# Fitting a helical minibinder to an Ekhidna DUF5615 protein

The target, a DUF5615 domain-containing protein from Ekhidna: MTKCFLKVKFIIDENISPQVAVIFRSHGLHAYHINEMKSNKKQRVKDDQLRSLTIHKGYIIVTKDDDFVKSFVSRKIPEKLIFVYGLEQKESLLTRMEEVIPDLTPLLEKHDFIEINAHEVRFPFAD

The starting minibinder, 72 residues long: MDEEEARELERELEEKIRAFFKLYRRLRQERARPPGSKNPDGERKVRRLRRMLRSMYRSLLRKYREYRRAAQ

Predicted structure:
């Protein structure tokens, strides 16, 4: 239908299955896995540079990496963060993301930091 | 003139960030257990840790604003 229907951009971090980005897109969200954004797949230094650029562009980051939580808390960068933990198996991760996606846009209007695990969606810094 | 004050505020901010993140990791470890794991003491601990975490987060934001003002 409409090609530019999405109002937010999601970046799926390298330690999360690229299929999460595919699932997000199948639900009409504008999402890329960080590996889809690379022009050169060989260099970790370029990976760090790409992550830095995506942090500063106001994207919503989906990650398992504590370093993003530190940056969010200390600098509000990224401005909105989805932190995933306790979902080590790919199939469990994909199933769980599918379950949560319909709620993400409304939740992100209210919350800047969202935790997702196998059982709950949480807002640990909310009043 | 107040470069020394800004450096001291930066050190205090870094200490608060480390303390906050240590508490946050502890909270995550307690929440990694499935709900209904038959440990009501764990649920009370999670509630206590969450209250502490929110208090530290507010304190960290106040310190960050102080640092920003001093660094201008």
């Amino acid at each position: 239908m409409t090609k530019c229907f999405l109002k937010v951009k999601f970046i799926i971090d390298e330690n999360i299955s690229p299929q999460v980005a595919v699932i997000f897109r199948s639900h009409g969200l504008h999402a890329y896995h960080i590996n889809e954004m690379k022009s050169n797949k060989k260099q970790r230094v370029k990976d760090d540079q790409l992550r830095s650029l995506t942090i500063h562009k106001g994207y919503i980051i989906v990650t398992k990496d504590d370093d993003f939580v530190k940056s969010f808390v200390s600098r509000k960068i990224p401005e909105k963060l989805i932190f995933v933990y306790g979902l080590e198996q790919k199939e469990s991760l994909l199933t769980r993301m599918e379950e949560v996606i319909p709620d993400l846009t409304p939740l992100l209007e209210k919350h800047d930091f969202i935790e997702i695990n196998a059982h709950e969606v949480r807002f640990p810094f909310a009043d | 003139m107040d470069e020394e004050e800004a450096r001291e505020l930066e050190r205090e901010l870094e200490e608060k960030i480390r303390a906050f993140f240590k508490l946050y990791r502890r909270l995550r470890q307690e929440r990694a257990r499935p709900p209904g794991s038959k440990n009501p003491d764990g649920e009370r601990k999670v509630r206590r840790l969450r209250r502490m975490l929110r208090s530290m987060y507010r304190s960290l934001l106040r310190k960050y604003r102080e640092y920003r003002r001093a660094a201008q």

The site on the target combined a helical stretch from Asp66 to Ser74, strands bearing Phe83, Tyr85, Phe113, Glu115, Asn117 and Arg122, and the terminal loop from Phe123 to Asp127. It offered aromatic and aliphatic surface interspersed with charges. Every structure and binding change here was computed by a prediction model, and none was measured.

Each mutant was made from the reference, the best design up to that point, and compared with it. The first reference was the starting design, which the model could not place on the target with confidence.

## Y24M

The first change replaced Tyr24, in the binder's first helix, with methionine. Without a dependable starting pose, the tyrosine had no assignable partners. From what the model said, Y24M likely diminished binding. The mutant was not reliably docked either, so contacts could not explain why a flexible thioether fared worse than the phenol ring.

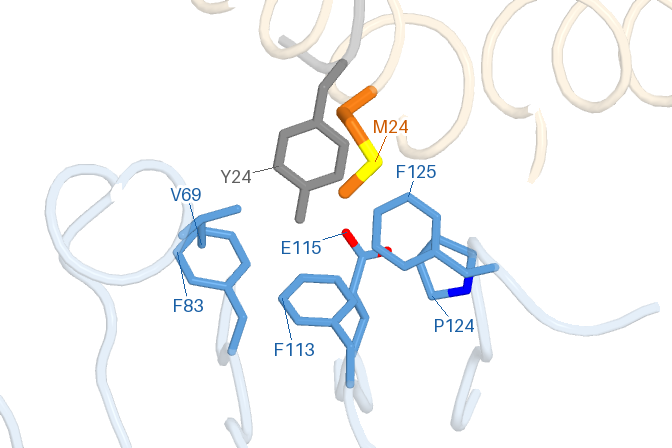
Y24M, with the old side chain in gray, the new one in orange, and target Val69, Phe83, Phe113, Glu115, Pro124 and Phe125 in blue. Each close-up shows one of several predicted models, with close polar atoms joined by dashes; some don't hold up in repeat predictions, and the text doesn't count them.

## Y24T

The same tyrosine next became threonine, which keeps a hydroxyl on a much shorter, branched side chain. The predicted direction for binding was downward. Placement remained uncertain, but a hydroxyl alone was apparently no substitute for tyrosine.

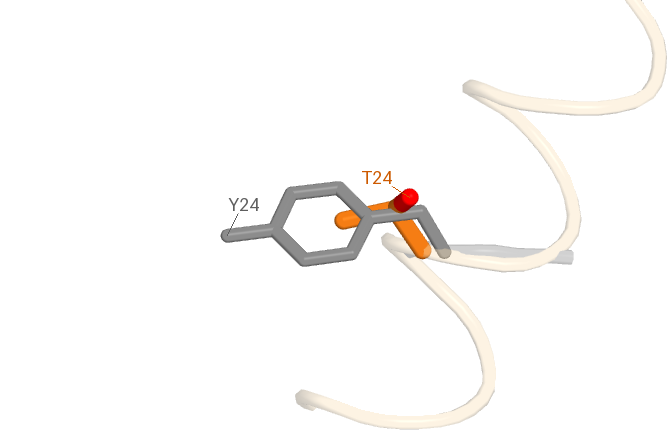
Y24T, with the old binder laid onto the new pose and no target residue near enough to draw.

## R28I

Binder Arg28, a turn further along and also without known partners, traded its charge for the hydrocarbon of isoleucine. Modeling suggested that affinity stayed about where it was. With neither design convincingly docked, this said little about the arginine's role in a formed interface, and the reference stood.

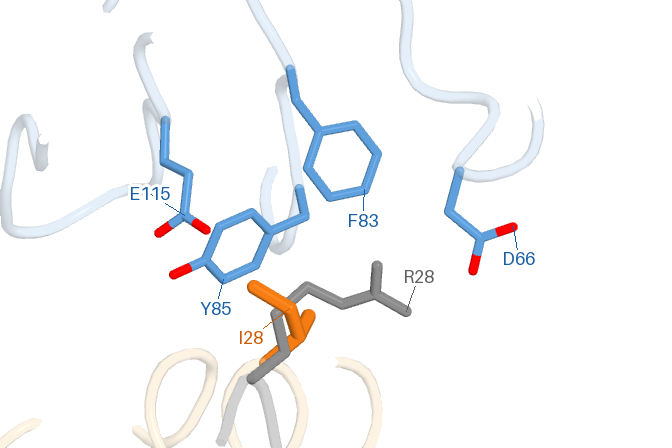
R28I, shown with target Asp66, Phe83, Tyr85 and Glu115.

## F21L

Phe21 in the binder's first helix, its contacts equally undefined, was reduced to leucine. The prediction was that affinity would probably stay put. There was still no trustworthy complex to interpret, and the change was not kept.

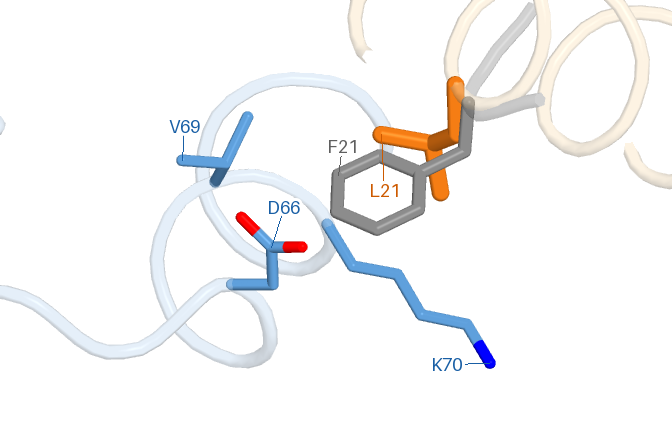
F21L, shown with target Asp66, Val69 and Lys70.

## A32L

Ala32, toward the end of the binder's first helix and with no assignable contacts, was enlarged to leucine. According to the model, A32L likely enhanced binding. The binder now took up a defined position, with Leu32 resting against target Tyr85. The longer hydrophobic side chain plausibly reached a ring that a methyl group could not, helping to anchor the helix. This mutant became the reference.

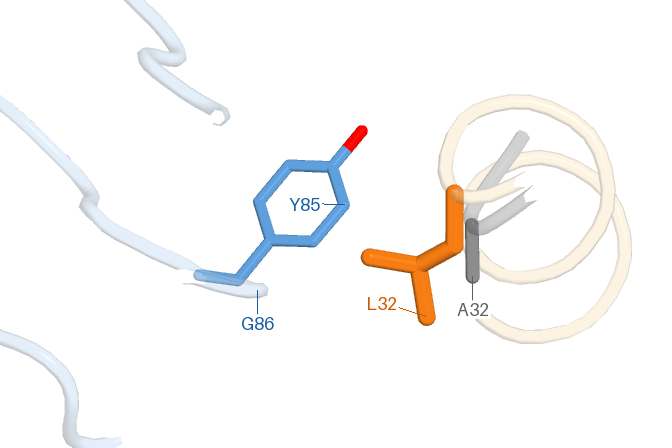
A32L, shown with target Tyr85 and Gly86.

## R25I

On the A32L background, isoleucine replaced binder Arg25, a first-helix residue that formed a salt bridge with target Asp66. Computed binding went down, and the model lost confidence in the placement. Isoleucine cannot pair with a carboxylate, so the bridge had probably been helping to hold the helix in register.

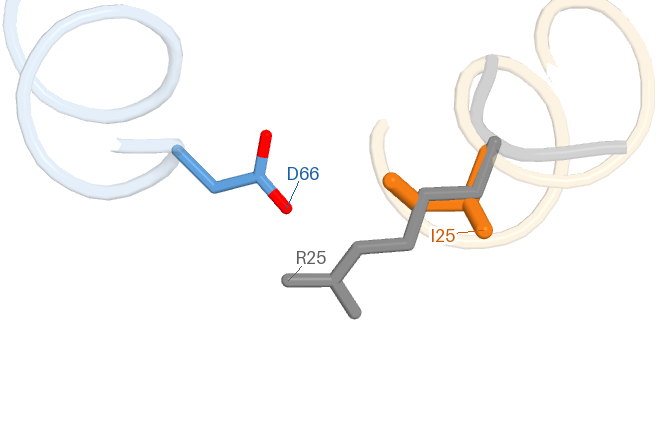
R25I, shown with target Asp66.

## Y24F

This change removed only the hydroxyl of binder Tyr24. In the reference, the tyrosine lay against target Val69, Glu115, Pro124 and Phe125 and was hydrogen-bonded to Glu115. Modeling suggested that, upon Y24F, the binder lost affinity. No reliable pose remained. Since the ring was preserved, the missing hydrogen bond was the likeliest cause, and a need for a hydroxyl at the tip of a long, rigid side chain would also fit methionine and threonine.

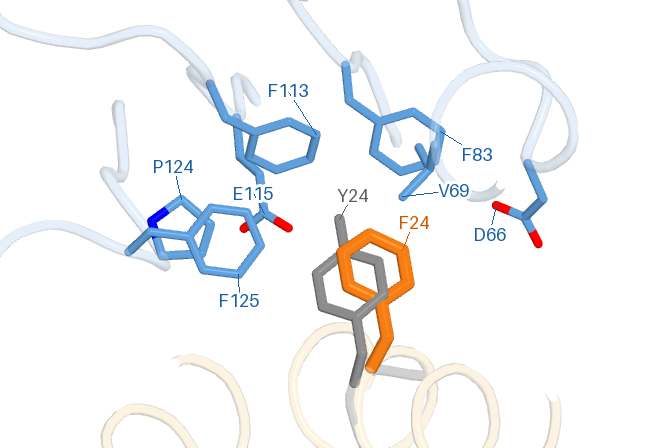
Y24F, shown with target Asp66, Val69, Phe83, Phe113, Glu115, Pro124 and Phe125.

## R31V

Binder Arg31, next to Leu32, was changed to valine. It had made a backbone hydrogen bond with target Asn117, and its positive charge sat near target Arg122. With R31V, affinity was expected to increase greatly.

Val31 packed against Arg122, and the interface grew elsewhere. Binder Leu32 added target Gly86, while Arg50, in the binder's second helix, met target Pro124 and hydrogen-bonded to the backbone of Phe123. Replacing a repelling charge with a compact nonpolar group probably let both helices settle against the target. The new reference carried R31V+A32L.

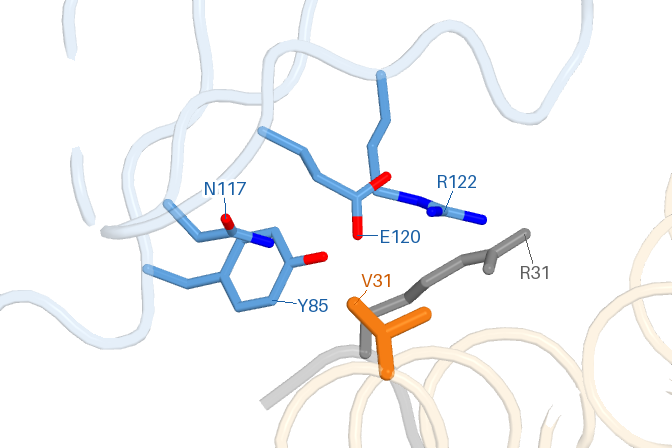
R31V, shown with target Tyr85, Asn117, Glu120 and Arg122.

## L32F

Binder Leu32, now in contact with target Tyr85 and Gly86, became phenylalanine. From what the model said, L32F likely diminished binding severely. The binder could no longer be placed with any certainty. Taken with the alanine result, this suggested a size preference: a methyl was too little, and a rigid benzyl group too large or the wrong shape.

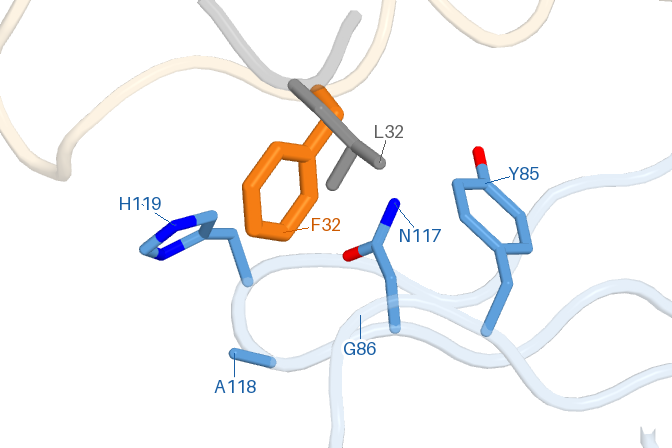
L32F, shown with target Tyr85, Gly86, Asn117, Ala118 and His119.

## R25I on the R31V+A32L background

Isoleucine was tried again at binder position 25, where the arginine still bridged to target Asp66 but also lay near the like charge of target Lys70. The predicted direction for binding was steeply downward. Ile25 only grazed Asp66, and binder Arg50 came away from target Pro124. The salt bridge seemed to be worth much more than any relief from repulsion. Unlike Arg31, this arginine had an acidic partner to lose.

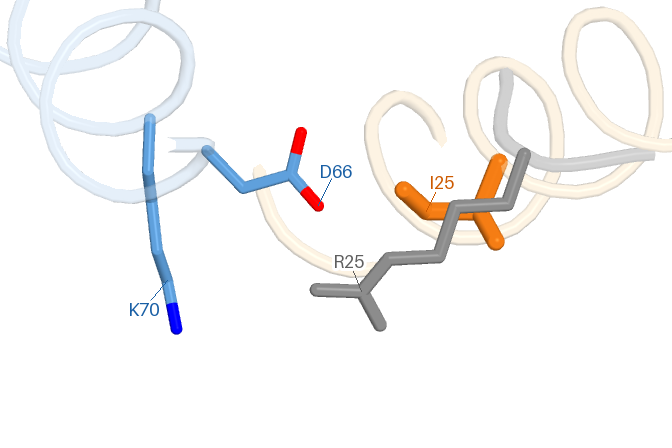
R25I, shown with target Asp66 and Lys70.

## L60E

In the binder's second helix, Leu60 leaned on target Val73 and was exchanged for glutamate. Modeling suggested a large loss of affinity. The docking became uncertain, presumably because a carboxylate beside a valine would give up water without gaining a polar partner.

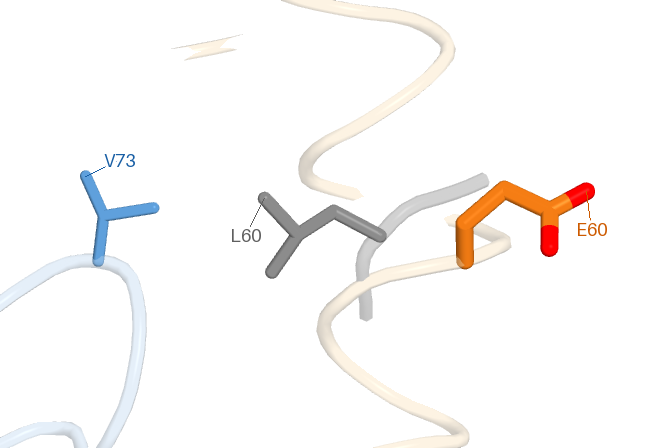
L60E, shown with target Val73.

## Y64L

One turn on, binder Tyr64 touched target Ser74 and Arg75 and was replaced by leucine. The model indicated that affinity would probably increase by a wide margin.

Leu64 kept only the Ser74 contact. Binder Phe21 gained target Val73, while binder Ile17 and Leu60 lost their contacts with Ser74 and Val73, respectively. The smaller side chain may have allowed a better seating against the target helix, although the contacts alone did not account for so large an effect. Y64L joined R31V+A32L in the reference.

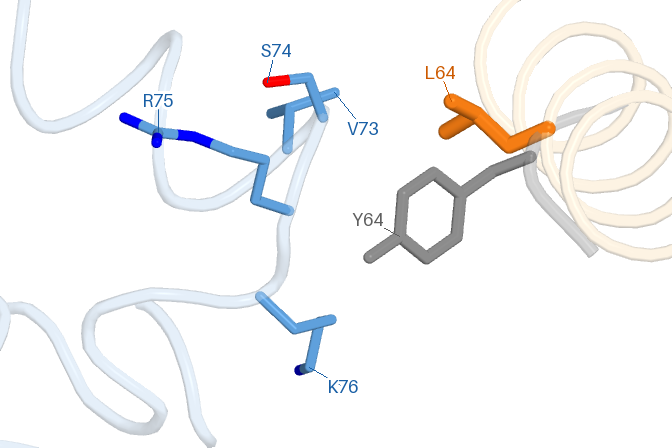
Y64L, shown with target Val73, Ser74, Arg75 and Lys76.

## Y24D

Aspartate was put in place of binder Tyr24, which now nestled among target Val69, Phe113, Glu115 and Phe125 and retained its hydrogen bond to Glu115. By the model's account, Y24D likely weakened binding drastically. The complex lost its defined arrangement. Aspartate removed the aromatic surface and would have brought a negative charge toward Glu115, and both probably counted against it.

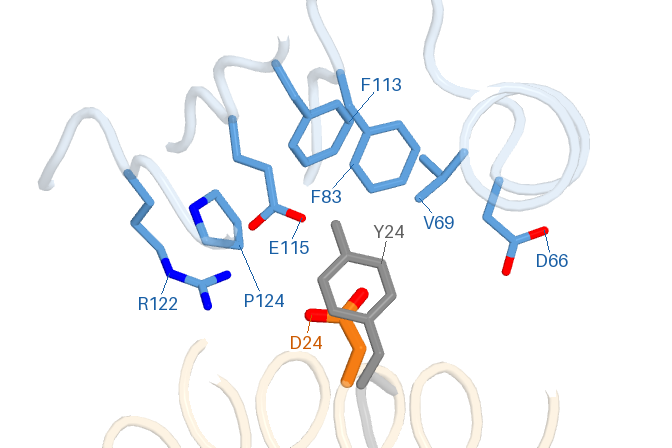
Y24D, shown with target Asp66, Val69, Phe83, Phe113, Glu115, Arg122 and Pro124.

## E10L

Glu10, early in the binder's first helix, had no persistent contact with the target and was changed to leucine. Predicted binding moved downward. Leu10 found no steady partner either. Further along, binder Ile17 regained target Ser74, and binder Phe21 swapped target Val73 for Asp66. The effect was presumably indirect, and these shifts did not establish its cause.

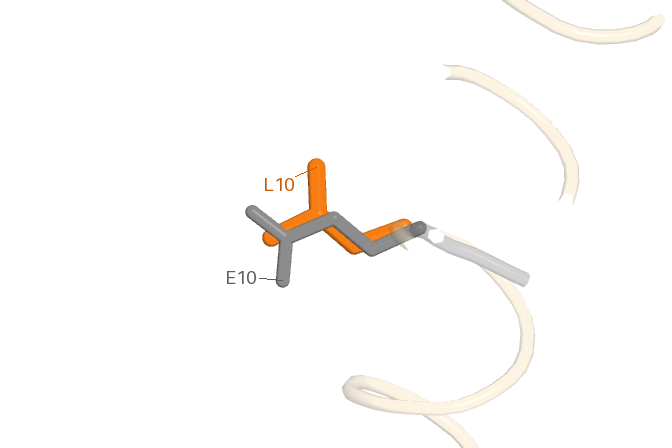
E10L, with no target residue near enough to draw.

## F21L on the R31V+A32L+Y64L background

Leucine was revisited at binder position 21, where the phenylalanine now spanned target Val69, Lys70 and Val73. Modeling suggested that the binder roughly retained its affinity. Leu21 held on to Val69 and Lys70, while binder Leu60 picked up Val73. Binder Ile17 also reached target Ser74, and binder Tyr24 reached target Phe83. Neighbors appeared able to compensate for the smaller hydrophobe, but with no clear gain the reference kept Phe21.

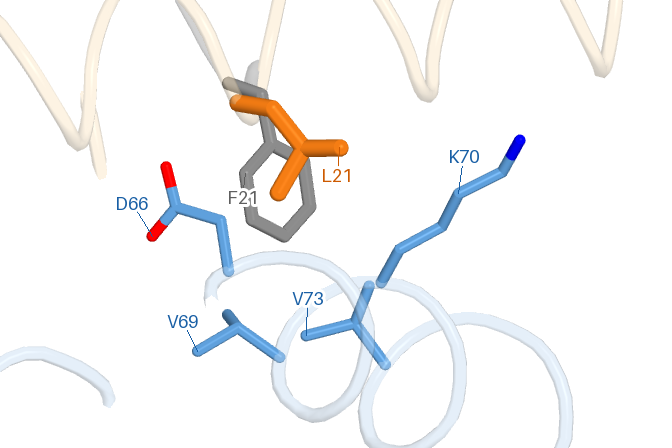
F21L, shown with target Asp66, Val69, Lys70 and Val73.

## L13I

Binder Leu13, a first-helix residue with no lasting target contact, became its isomer isoleucine. Affinity was predicted to stay about the same. Ile13 likewise had no regular partner, which probably explained the tolerance, although binder Phe21 added target Asp66 and binder Arg54 added target Phe125. The change was not carried forward.

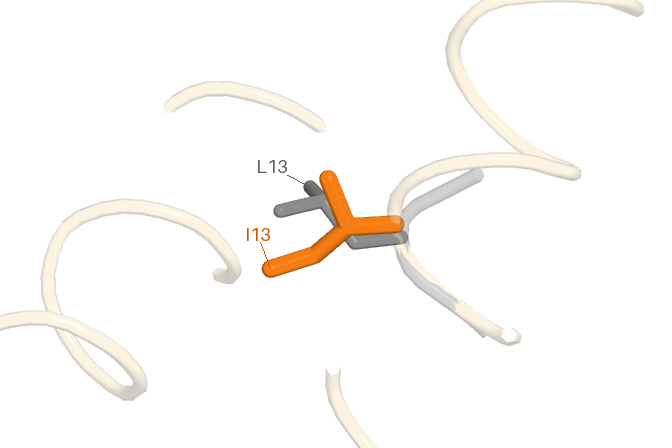
L13I, with no target residue near enough to draw.

## V46E

Val46, in the binder's second helix, just brushed target Arg122 and was changed to glutamate. From what the model said, V46E likely diminished binding.

Glu46 did form a salt bridge with Arg122. Binder Ile17 also gained target Ser74, and binder Phe21 and Arg28 packed against target Asp66. However, Phe21 lost target Val73, and binder Leu32 lost target Gly86. The new ion pair may not have repaid the cost of desolvation and rearranged packing.

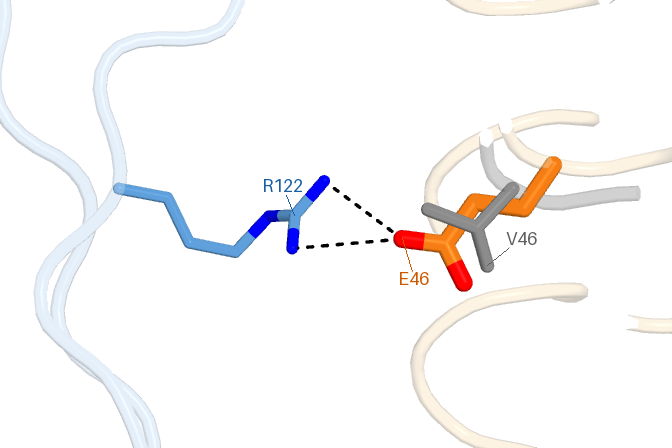
V46E, shown with target Arg122.

## L64W

Binder Leu64, lying against target Ser74, was enlarged to tryptophan. The computed direction for binding was sharply downward. Trp64 contacted target Lys76 instead, binder Ile17 returned to Ser74, and binder Phe21 left target Val73. Those last two shifts recalled the Tyr64 design, suggesting that a bulky aromatic here prevented the seating that leucine allowed.

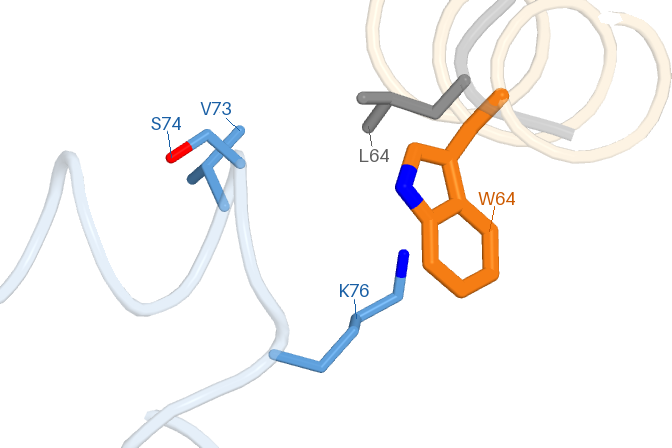
L64W, shown with target Val73, Ser74 and Lys76.

## R31V+A32L+Y64L and what the target wants

The best design carried R31V+A32L+Y64L. It had a confidently modeled interface and was predicted to bind far better than the starting design.

Its sequence: MDEEEARELERELEEKIRAFFKLYRRLRQEVLRPPGSKNPDGERKVRRLRRMLRSMYRSLLRKLREYRRAAQ

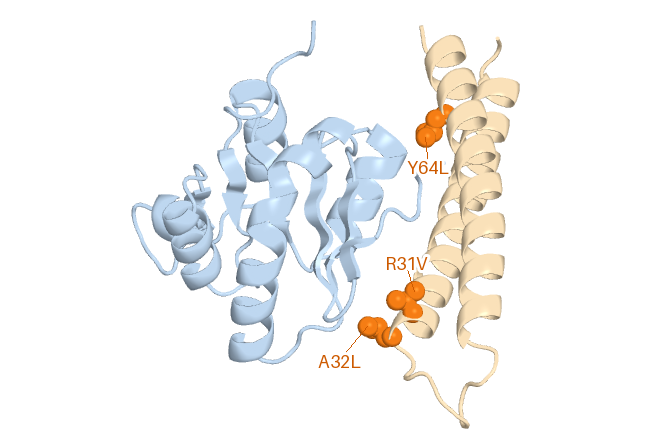
The whole final complex, with the target in pale blue, the binder in pale orange and the side chains changed by R31V+A32L+Y64L as orange spheres.

On the binder's first helix, the predictions favored tyrosine at 24 over every replacement tried, probably because it both packed among hydrophobic residues and hydrogen-bonded to target Glu115. They favored arginine at 25 for target Asp66, a compact neutral valine at 31 beside target Arg122, and leucine at 32 against target Tyr85 and Gly86. Position 21 accepted phenylalanine or leucine. On the second helix, leucine was preferred at both 60 and 64.

Other contacts appeared in the final model but were not probed in a docked design. Binder Phe20 and Tyr57 covered target Val73 and Phe125, with binder Leu53 also on Phe125. Binder Arg28 bridged to target Asp66 and lay against Phe83 and Tyr85. Binder Arg50 and Arg54 hydrogen-bonded to the backbone of the target's terminal loop, and Arg54 and Arg58 paired with its Asp127.

The predictions argued against aromatic bulk at binder positions 32 and 64, arginine at 31, acids at 24, 46 and 60, and, for unclear reasons, leucine at 10. Overall, they favored a central tyrosine, arginines facing the target's aspartates, and moderately sized aliphatic side chains at either end of the interface.